# A nanobody against a helical face of an Oligoflexus signalling protein

A lone cysteine, flanked by alanines, sits on a helix of our target, a putative signal transducing protein from Oligoflexus sp. (the sequence may be just one domain). The binder is a 116-residue nanobody.

Target: MNANIKKWVLLTSFSDRLQADLAACAIRGSGIRVELKSDDAGGLYPPLTVAYGVELYVPEEQLDHAKELLQGISDA

Starting nanobody: EVQLVESGGGLVQAGGSLRLSCAASGSIGGIIAMGWYRQAPGKQRVVVASIASSGTTDYSNSVKGRFTISRDNAKNTVYLQMNSLKPEDTAVYYCWLILLGLPIYWGQGTQVTVSS

Predicted structure:
Amino acid sequence: MNANIKKWVLLTSFSDRLQADLAACAIRGSGIRVELKSDDAGGLYPPLTVAYGVELYVPEEQLDHAKELLQGISDA
Amino acid sequence: EVQLVESGGGLVQAGGSLRLSCAASGSIGGIIAMGWYRQAPGKQRVVVASIASSGTTDYSNSVKGRFTISRDNAKNTVYLQMNSLKPEDTAVYYCWLILLGLPIYWGQGTQVTVSS
Repeated sequence: MNANIKKWVLLTSFSDRLQADLAACAIRGSGIRVELKSDDAGGLYPPLTVAYGVELYVPEEQLDHAKELLQGISDA
Repeated sequence: EVQLVESGGGLVQAGGSLRLSCAASGSIGGIIAMGWYRQAPGKQRVVVASIASSGTTDYSNSVKGRFTISRDNAKNTVYLQMNSLKPEDTAVYYCWLILLGLPIYWGQGTQVTVSS
């Protein structure tokens, strides 16, 4: 039996960790859930796959609200 | 136009306390969040603490339990109470402000130096 599970979708990504953190602060401050994903494989063994950037994910049903918030936060 | 003015930085011995203030002035619209980030020499800029318009606060793990952010809504001023300071807290602390529909603002920074 399937539950109605909220789907997390990609909202946006940033190359600058500070900007990602600040955007997350704004999103959480508006009552929207956000998860940050950074593919930082700074492990001890090669091959190291380093994907720069920080991705922000939000619940699908809050995506439109999150996009509206980011419209005002867009980089200058 | 918005201006952020930080104050309260300085030199303090380890274990001591400082309180930073950041006053926002100018054309202040809808505030979404305010907070602080810091940068030590040769290190990345990292968010230290944030407070949303709802009053919700968040902290980096390195400062939880030692730092407290608060806001005076009437004055558009945010405070960072820093207790149990350690040498690794030495950095320039910058206030930041997120307004609805505008770019992120930040100030010029205030130096905090913690001696052992």

Numbering is sequential along each chain, with no antibody scheme. All structures and outcomes here come from computed predictions, and no affinity has been measured.

The cysteine is Cys25, and its helix also presents Leu18, Leu22, Ala26 and Gly29. Nearby lie Phe14, on a strand, and the C-terminal segment from Leu69 onward. In the starting model, the nanobody's framework Tyr37 and Arg45 rest on Leu18, and Arg45 forms a salt bridge with the target's Asp16.

Each mutant is compared with the parent, the best design so far, and its edits are carried forward only if it improves on that parent.

## The CDR loops along the helix

D58V+I104L is expected to hurt. In the parent, CDR2 Asp58 only grazes the target's Arg28, while CDR3 Ile104 lies against Leu22. The mutant cannot be placed reliably on the target. Leucine keeps isoleucine's greasiness but moves the branch point, which might spoil the fit, although the lost charge at 58 could also matter.

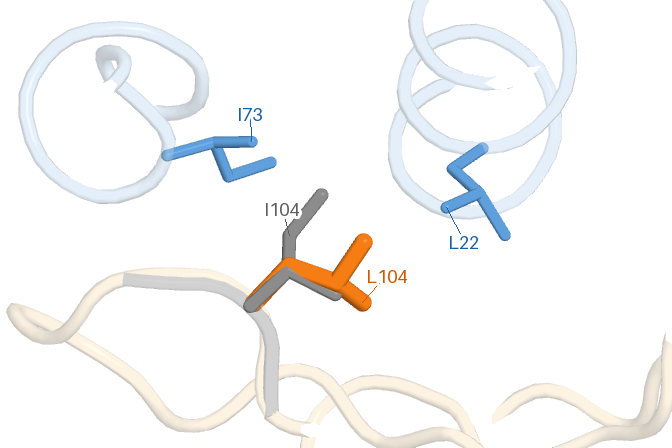
I104L laid onto the parent's pose near Leu22 and Ile73, with the old side chain gray, the new one orange and target residues blue. Throughout, dashed lines are the polar contacts of just the one model drawn; some don't hold up in repeat predictions, and the text doesn't count them.

I32L+A52G is expected to make little difference. In CDR1, Leu32 keeps isoleucine's contact with the target's Ala26 and also reaches Leu69. In CDR2, removing the methyl of Ala52 gives up a contact with Gly29. The pose shifts: the binder's Ala33 meets Ala26, Gly101 makes a backbone hydrogen bond with Leu69, and Leu102 meets Leu70, while Val47 leaves Leu22. Gains and losses seem to cancel, and the parent stays.

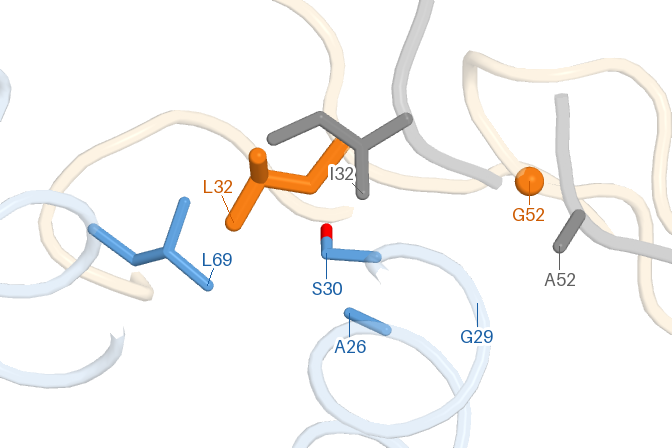
I32L+A52G beside the target's Ala26, Gly29, Ser30 and Leu69.

I98L+L99T, both in CDR3, is expected to hurt. The parent's Ile98 nestles among the target's Leu22, Ala26 and Ile73, whereas Leu99 has no lasting contact. No dependable binding geometry emerges for the mutant. Position 98 may prefer a side chain that branches close to the backbone, but threonine at 99 could also disturb the loop.

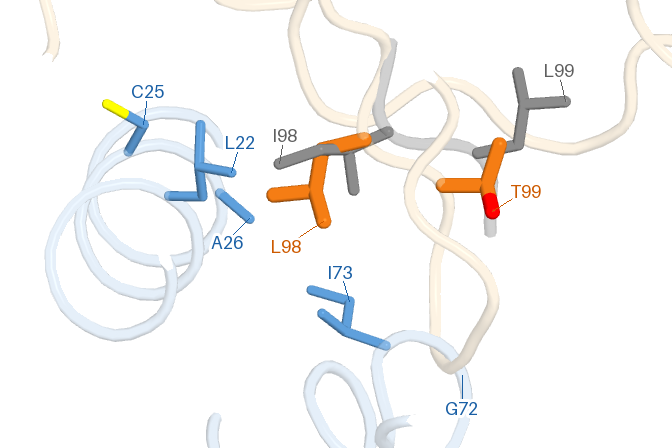
I98L+L99T laid onto the parent's pose, with the target's Leu22, Cys25, Ala26, Gly72 and Ile73.

## The surface around Cys25 and Gly29

With S50T+S54L in CDR2, the expected effect is about neutral. Thr50 sits against the target's Cys25 as serine does, so an extra methyl appears to fit. Leu54 loses serine's faint touch on Gly29. The pose shifts, again bringing the binder's Ala33, Gly101 and Leu102 onto Ala26, Leu69 and Leu70, while Val47 leaves Asp21 and Trp96 leaves Cys25. Neither edit is kept.

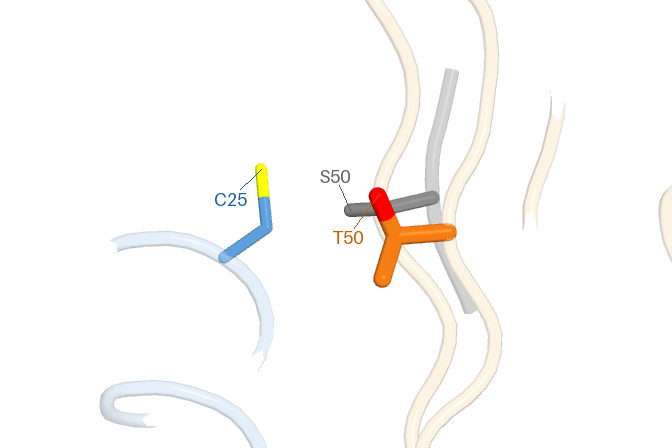
S50T next to the target's Cys25.

S50M+G101I is expected to hurt. Methionine puts a long chain where little Ser50 meets the target's Cys25. Isoleucine restricts the CDR3 backbone at Gly101, which only brushes Gly72. The mutant's placement is uncertain, and either crowding or a stiffer loop could be responsible.

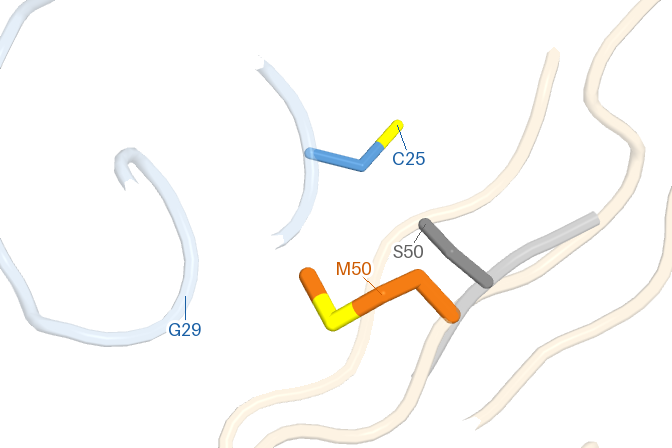
S50M near the target's Cys25 and Gly29.

The lysine pair I32K+S53K is also expected to hurt. The parent's Ile32 covers the methyl of the target's Ala26, and CDR2 Ser53 skims Gly29. Neither target residue offers a partner for a positive charge, which may be why the prediction settles on no clear complex.

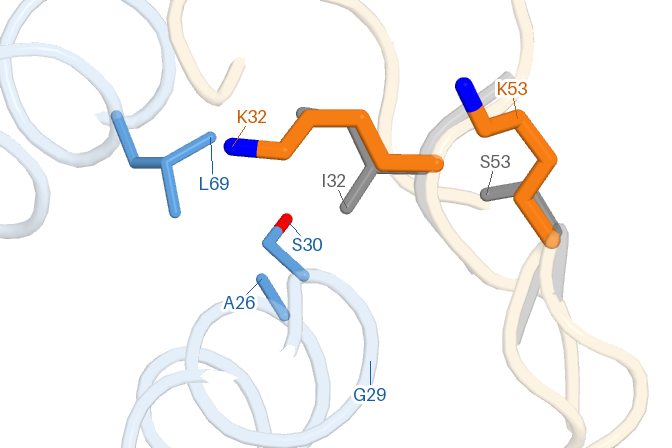
I32K+S53K laid onto the parent's pose, facing the target's Ala26, Gly29, Ser30 and Leu69.

For I32S+S50E, the expectation is that the edits hurt. Serine removes most of the nonpolar surface that the binder's Ile32 lays on Ala26. Glutamate brings length and negative charge to the Cys25 contact, near the target's acidic Asp21. Both are plausible costs, and without a trustworthy pose we cannot separate them.

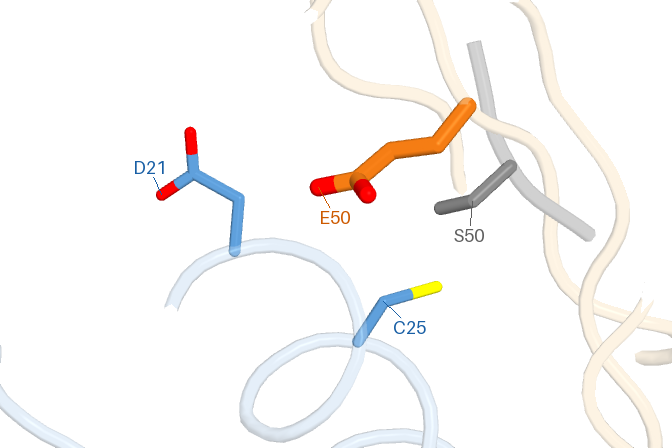
S50E beside the target's Asp21 and Cys25.

S50Q+D58G is expected to hurt as well. The binder's Ser50 contact with Cys25 and Asp58's slight touch on Arg28 give way to an unresolved interface. Glutamine is uncharged, so the common thread with methionine and glutamate at 50 may be length. However, both mutants that remove Asp58 also fare poorly.

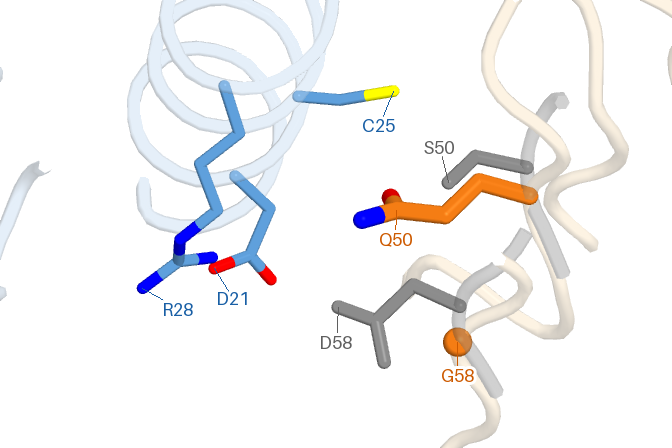
S50Q+D58G with the target's Asp21, Cys25 and Arg28.

## Leu22, Ala26 and their neighbours

I32W+I104F is expected to help greatly. Where the binder's Ile32 touches only Ala26, tryptophan spreads over Ala26, Ile27, Leu69 and Leu70, and hydrogen bonds to Ser30 and the Ala26 backbone. Phe104 keeps the Leu22 contact and extends to the target's Phe14 and Gln19.

The pose shifts too. The binder's Ala33 meets Ala26, Thr56 meets Gly29, and Ser54 hydrogen bonds to the Gly29 backbone, while Val47 leaves Leu22 and Ile98 leaves Ala26. The rings probably cover nonpolar surface that the isoleucines cannot reach, though this mutant alone cannot divide the credit. It becomes the parent.

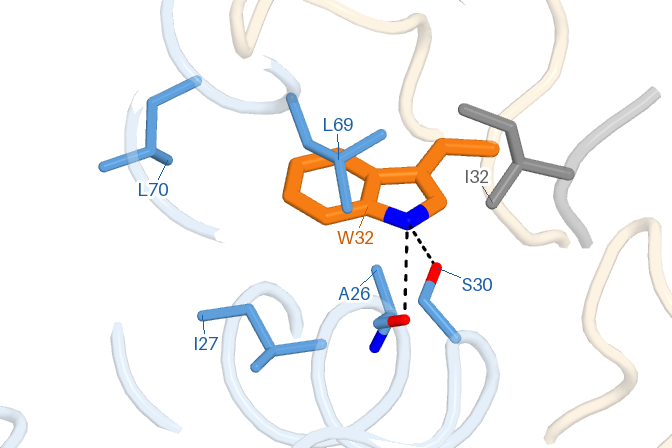
I32W among the target's Ala26, Ile27, Ser30, Leu69 and Leu70.

M34E+I98V is expected to help. Position 34, in CDR1, makes no persistent target contact as either residue, so contacts do not explain any role for glutamate. Ile98 in this parent touches only Leu22, whereas Val98 touches both Leu22 and Ala26. The binder's Phe104 gains Ala23, and Thr56 loses Gly29. Valine keeps the branch near the backbone with one carbon fewer, perhaps letting CDR3 sit closer. Both edits are carried forward.

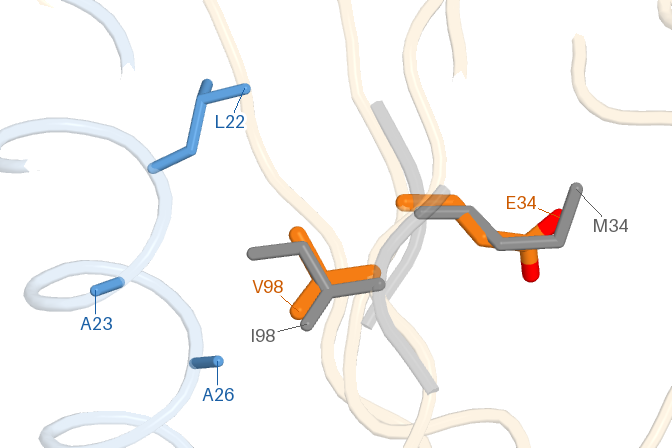
M34E+I98V with the target's Leu22, Ala23 and Ala26.

S54G+W96Y is expected to hurt badly. The parent's Ser54 hydrogen bonds to the backbone of the target's Gly29, and Trp96, at the base of CDR3, spans Leu22 and Cys25. Glycine has no hydroxyl, and tyrosine offers a smaller ring with a polar tip. The mutant finds no convincing docking position, possibly because both contacts suffer together.

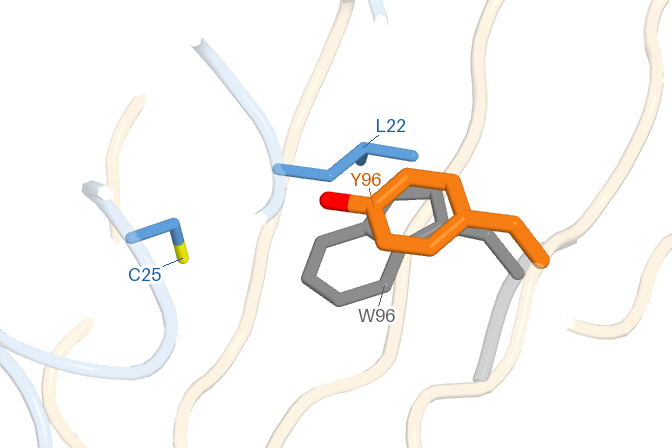
W96Y against the target's Leu22 and Cys25.

S50K+F104Y is likewise expected to hurt a great deal. Lysine is another long side chain replacing Ser50 at the target's Cys25. Tyrosine adds a hydroxyl to a ring already surrounded by Phe14, Gln19, Leu22 and Ala23, where it may lack room or a partner. The complex is too uncertain to show which matters more.

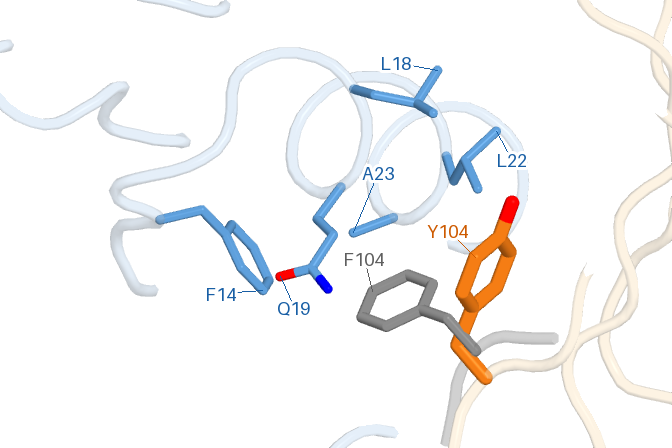
F104Y laid onto the parent's pose, among the target's Phe14, Leu18, Gln19, Leu22 and Ala23.

## The CDR3 tip and the C-terminal segment

L100G+G101D is expected to hurt severely. In the parent, Leu100 lies on the target's Leu69, Gly72 and Ser74, and Gly101 makes a backbone hydrogen bond with Leu69. In the mutant that bond is gone, and both positions merely graze the segment. The binder's Trp32 also loses its hydrogen bonds and its Ile27 contact. Removing a greasy side chain and a flexible glycine together seems to loosen the tip, with effects reaching CDR1.

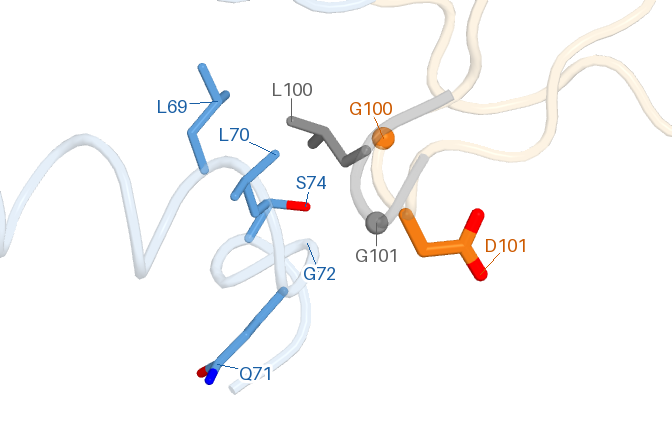
L100G+G101D beside the target's Leu69, Leu70, Gln71, Gly72 and Ser74.

## The helix face from Gln19 to Gly29

A52S+F104N is expected to hurt considerably. Serine adds a hydroxyl where the binder's Ala52 meets Gly29. Asparagine puts a short polar amide in place of the ring that covers Phe14, Gln19, Leu22 and Ala23. No reliable complex results, consistent with these spots preferring nonpolar partners.

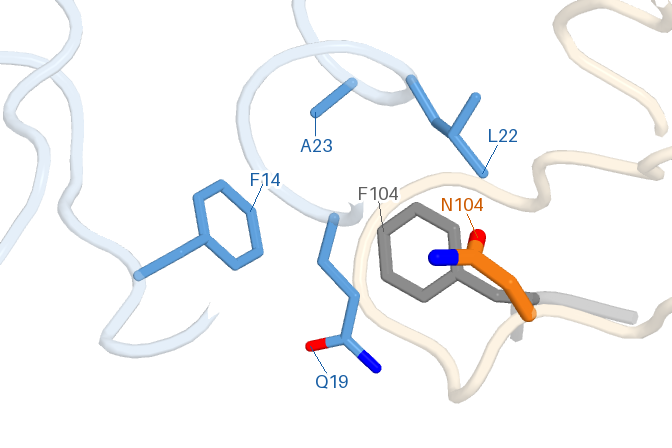
F104N laid onto the parent's pose, with the target's Phe14, Gln19, Leu22 and Ala23.

A52L+W96F is expected to hurt sharply, and again the binder's position is left undefined. Glycine has no side chain, so the target's Gly29 lets the binder come close, and leucine may be too bulky to replace Ala52 there. Phenylalanine, like tyrosine, may be too small to span Leu22 and Cys25 as Trp96 does.

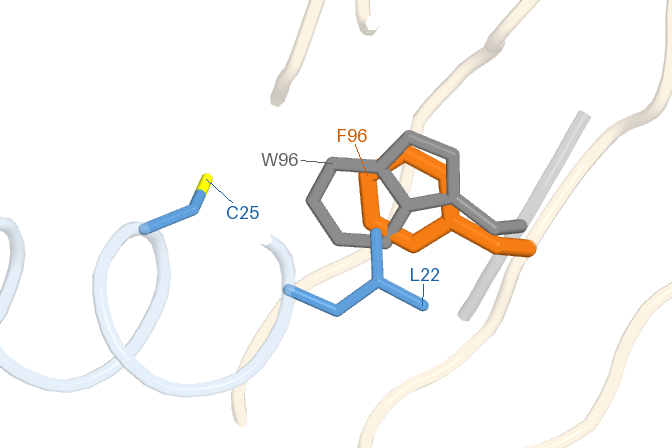
W96F next to the target's Leu22 and Cys25.

W32L+P103I is expected to help. The binder's Leu32 retains only the Ala26 contact, giving up tryptophan's hydrogen bonds and its reach to Ile27, Leu69 and Leu70. Ser54 also loses its bond to Gly29, and Leu102 leaves Phe14. Position 103, in CDR3, has no stable target contact before or after.

The contacts do not explain this gain, though replacing proline might relax the loop. Tryptophan at 32 appears dispensable in this setting. The mutant becomes the parent.

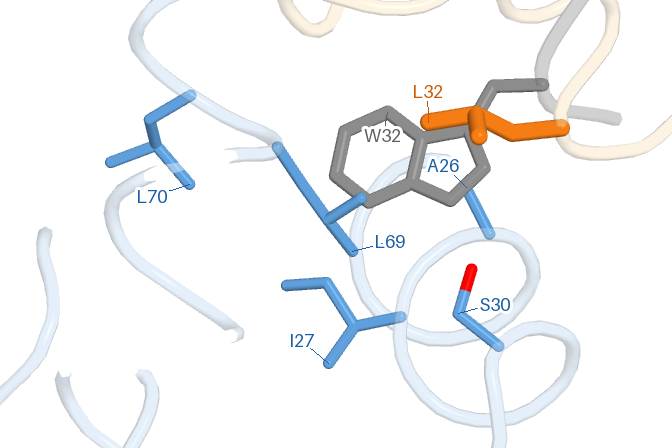
W32L with the target's Ala26, Ile27, Ser30, Leu69 and Leu70.

L32F+F104E is expected to hurt heavily. Phenylalanine enlarges the binder's contact residue at Ala26, and glutamate places a charge in the largely nonpolar patch around Phe14, Leu22 and Ala23. No credible pose is found. Since position 32 can accommodate even tryptophan, losing the ring at 104 is the likelier cause.

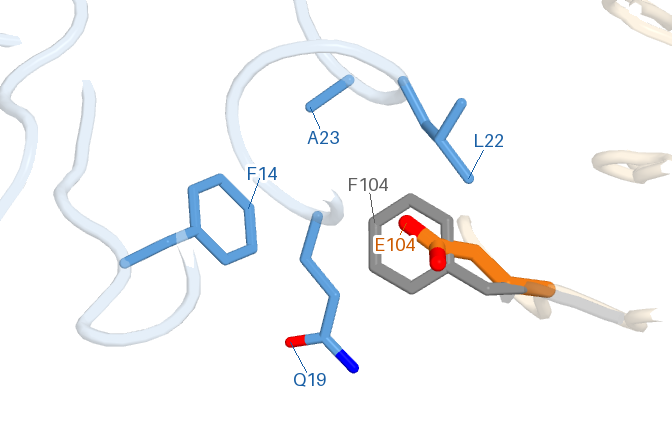
F104E laid onto the parent's pose, near the target's Phe14, Gln19, Leu22 and Ala23.

## What this target wants

The best design carries I32L+M34E+I98V+P103I+I104F. It is predicted to be far better than the start, and its modelled interface is confident.

Best design: EVQLVESGGGLVQAGGSLRLSCAASGSIGGILAEGWYRQAPGKQRVVVASIASSGTTDYSNSVKGRFTISRDNAKNTVYLQMNSLKPEDTAVYYCWLVLLGLIFYWGQGTQVTVSS

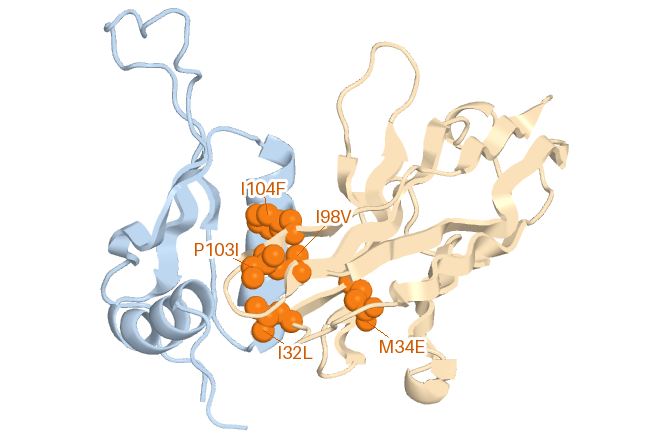
The whole final complex, with the target pale blue, the binder pale orange and side chains that differ from the start as orange spheres.

The predictions favor close nonpolar cover of the helix. The target's Leu22 is the hub, met by the binder's Trp96, Val98, Phe104 and framework Trp106. Phenylalanine is preferred at 104, where it also reaches Phe14, Gln19 and Ala23. Tryptophan is preferred at 96, and a compact branched residue at 98.

Opposite Ala26, binder position 32 does well with a hydrophobic residue such as leucine or tryptophan. Opposite Cys25 and Gly29, small residues are favored: serine or threonine at 50, and alanine or glycine at 52. The binder's Leu100, Gly101 and Leu102 hold the C-terminal segment. Tyr37 and Arg45 keep their contacts with Leu18 and Asp16, though no mutant tests them.

Because every edit comes paired with another, these preferences remain inferences. With that caution, the predictions favor avoiding long side chains at 50, bulk or polarity at 52, lysine or serine at 32, smaller rings at 96, polar or charged groups at 104, and loss of the leucine and glycine at the CDR3 tip.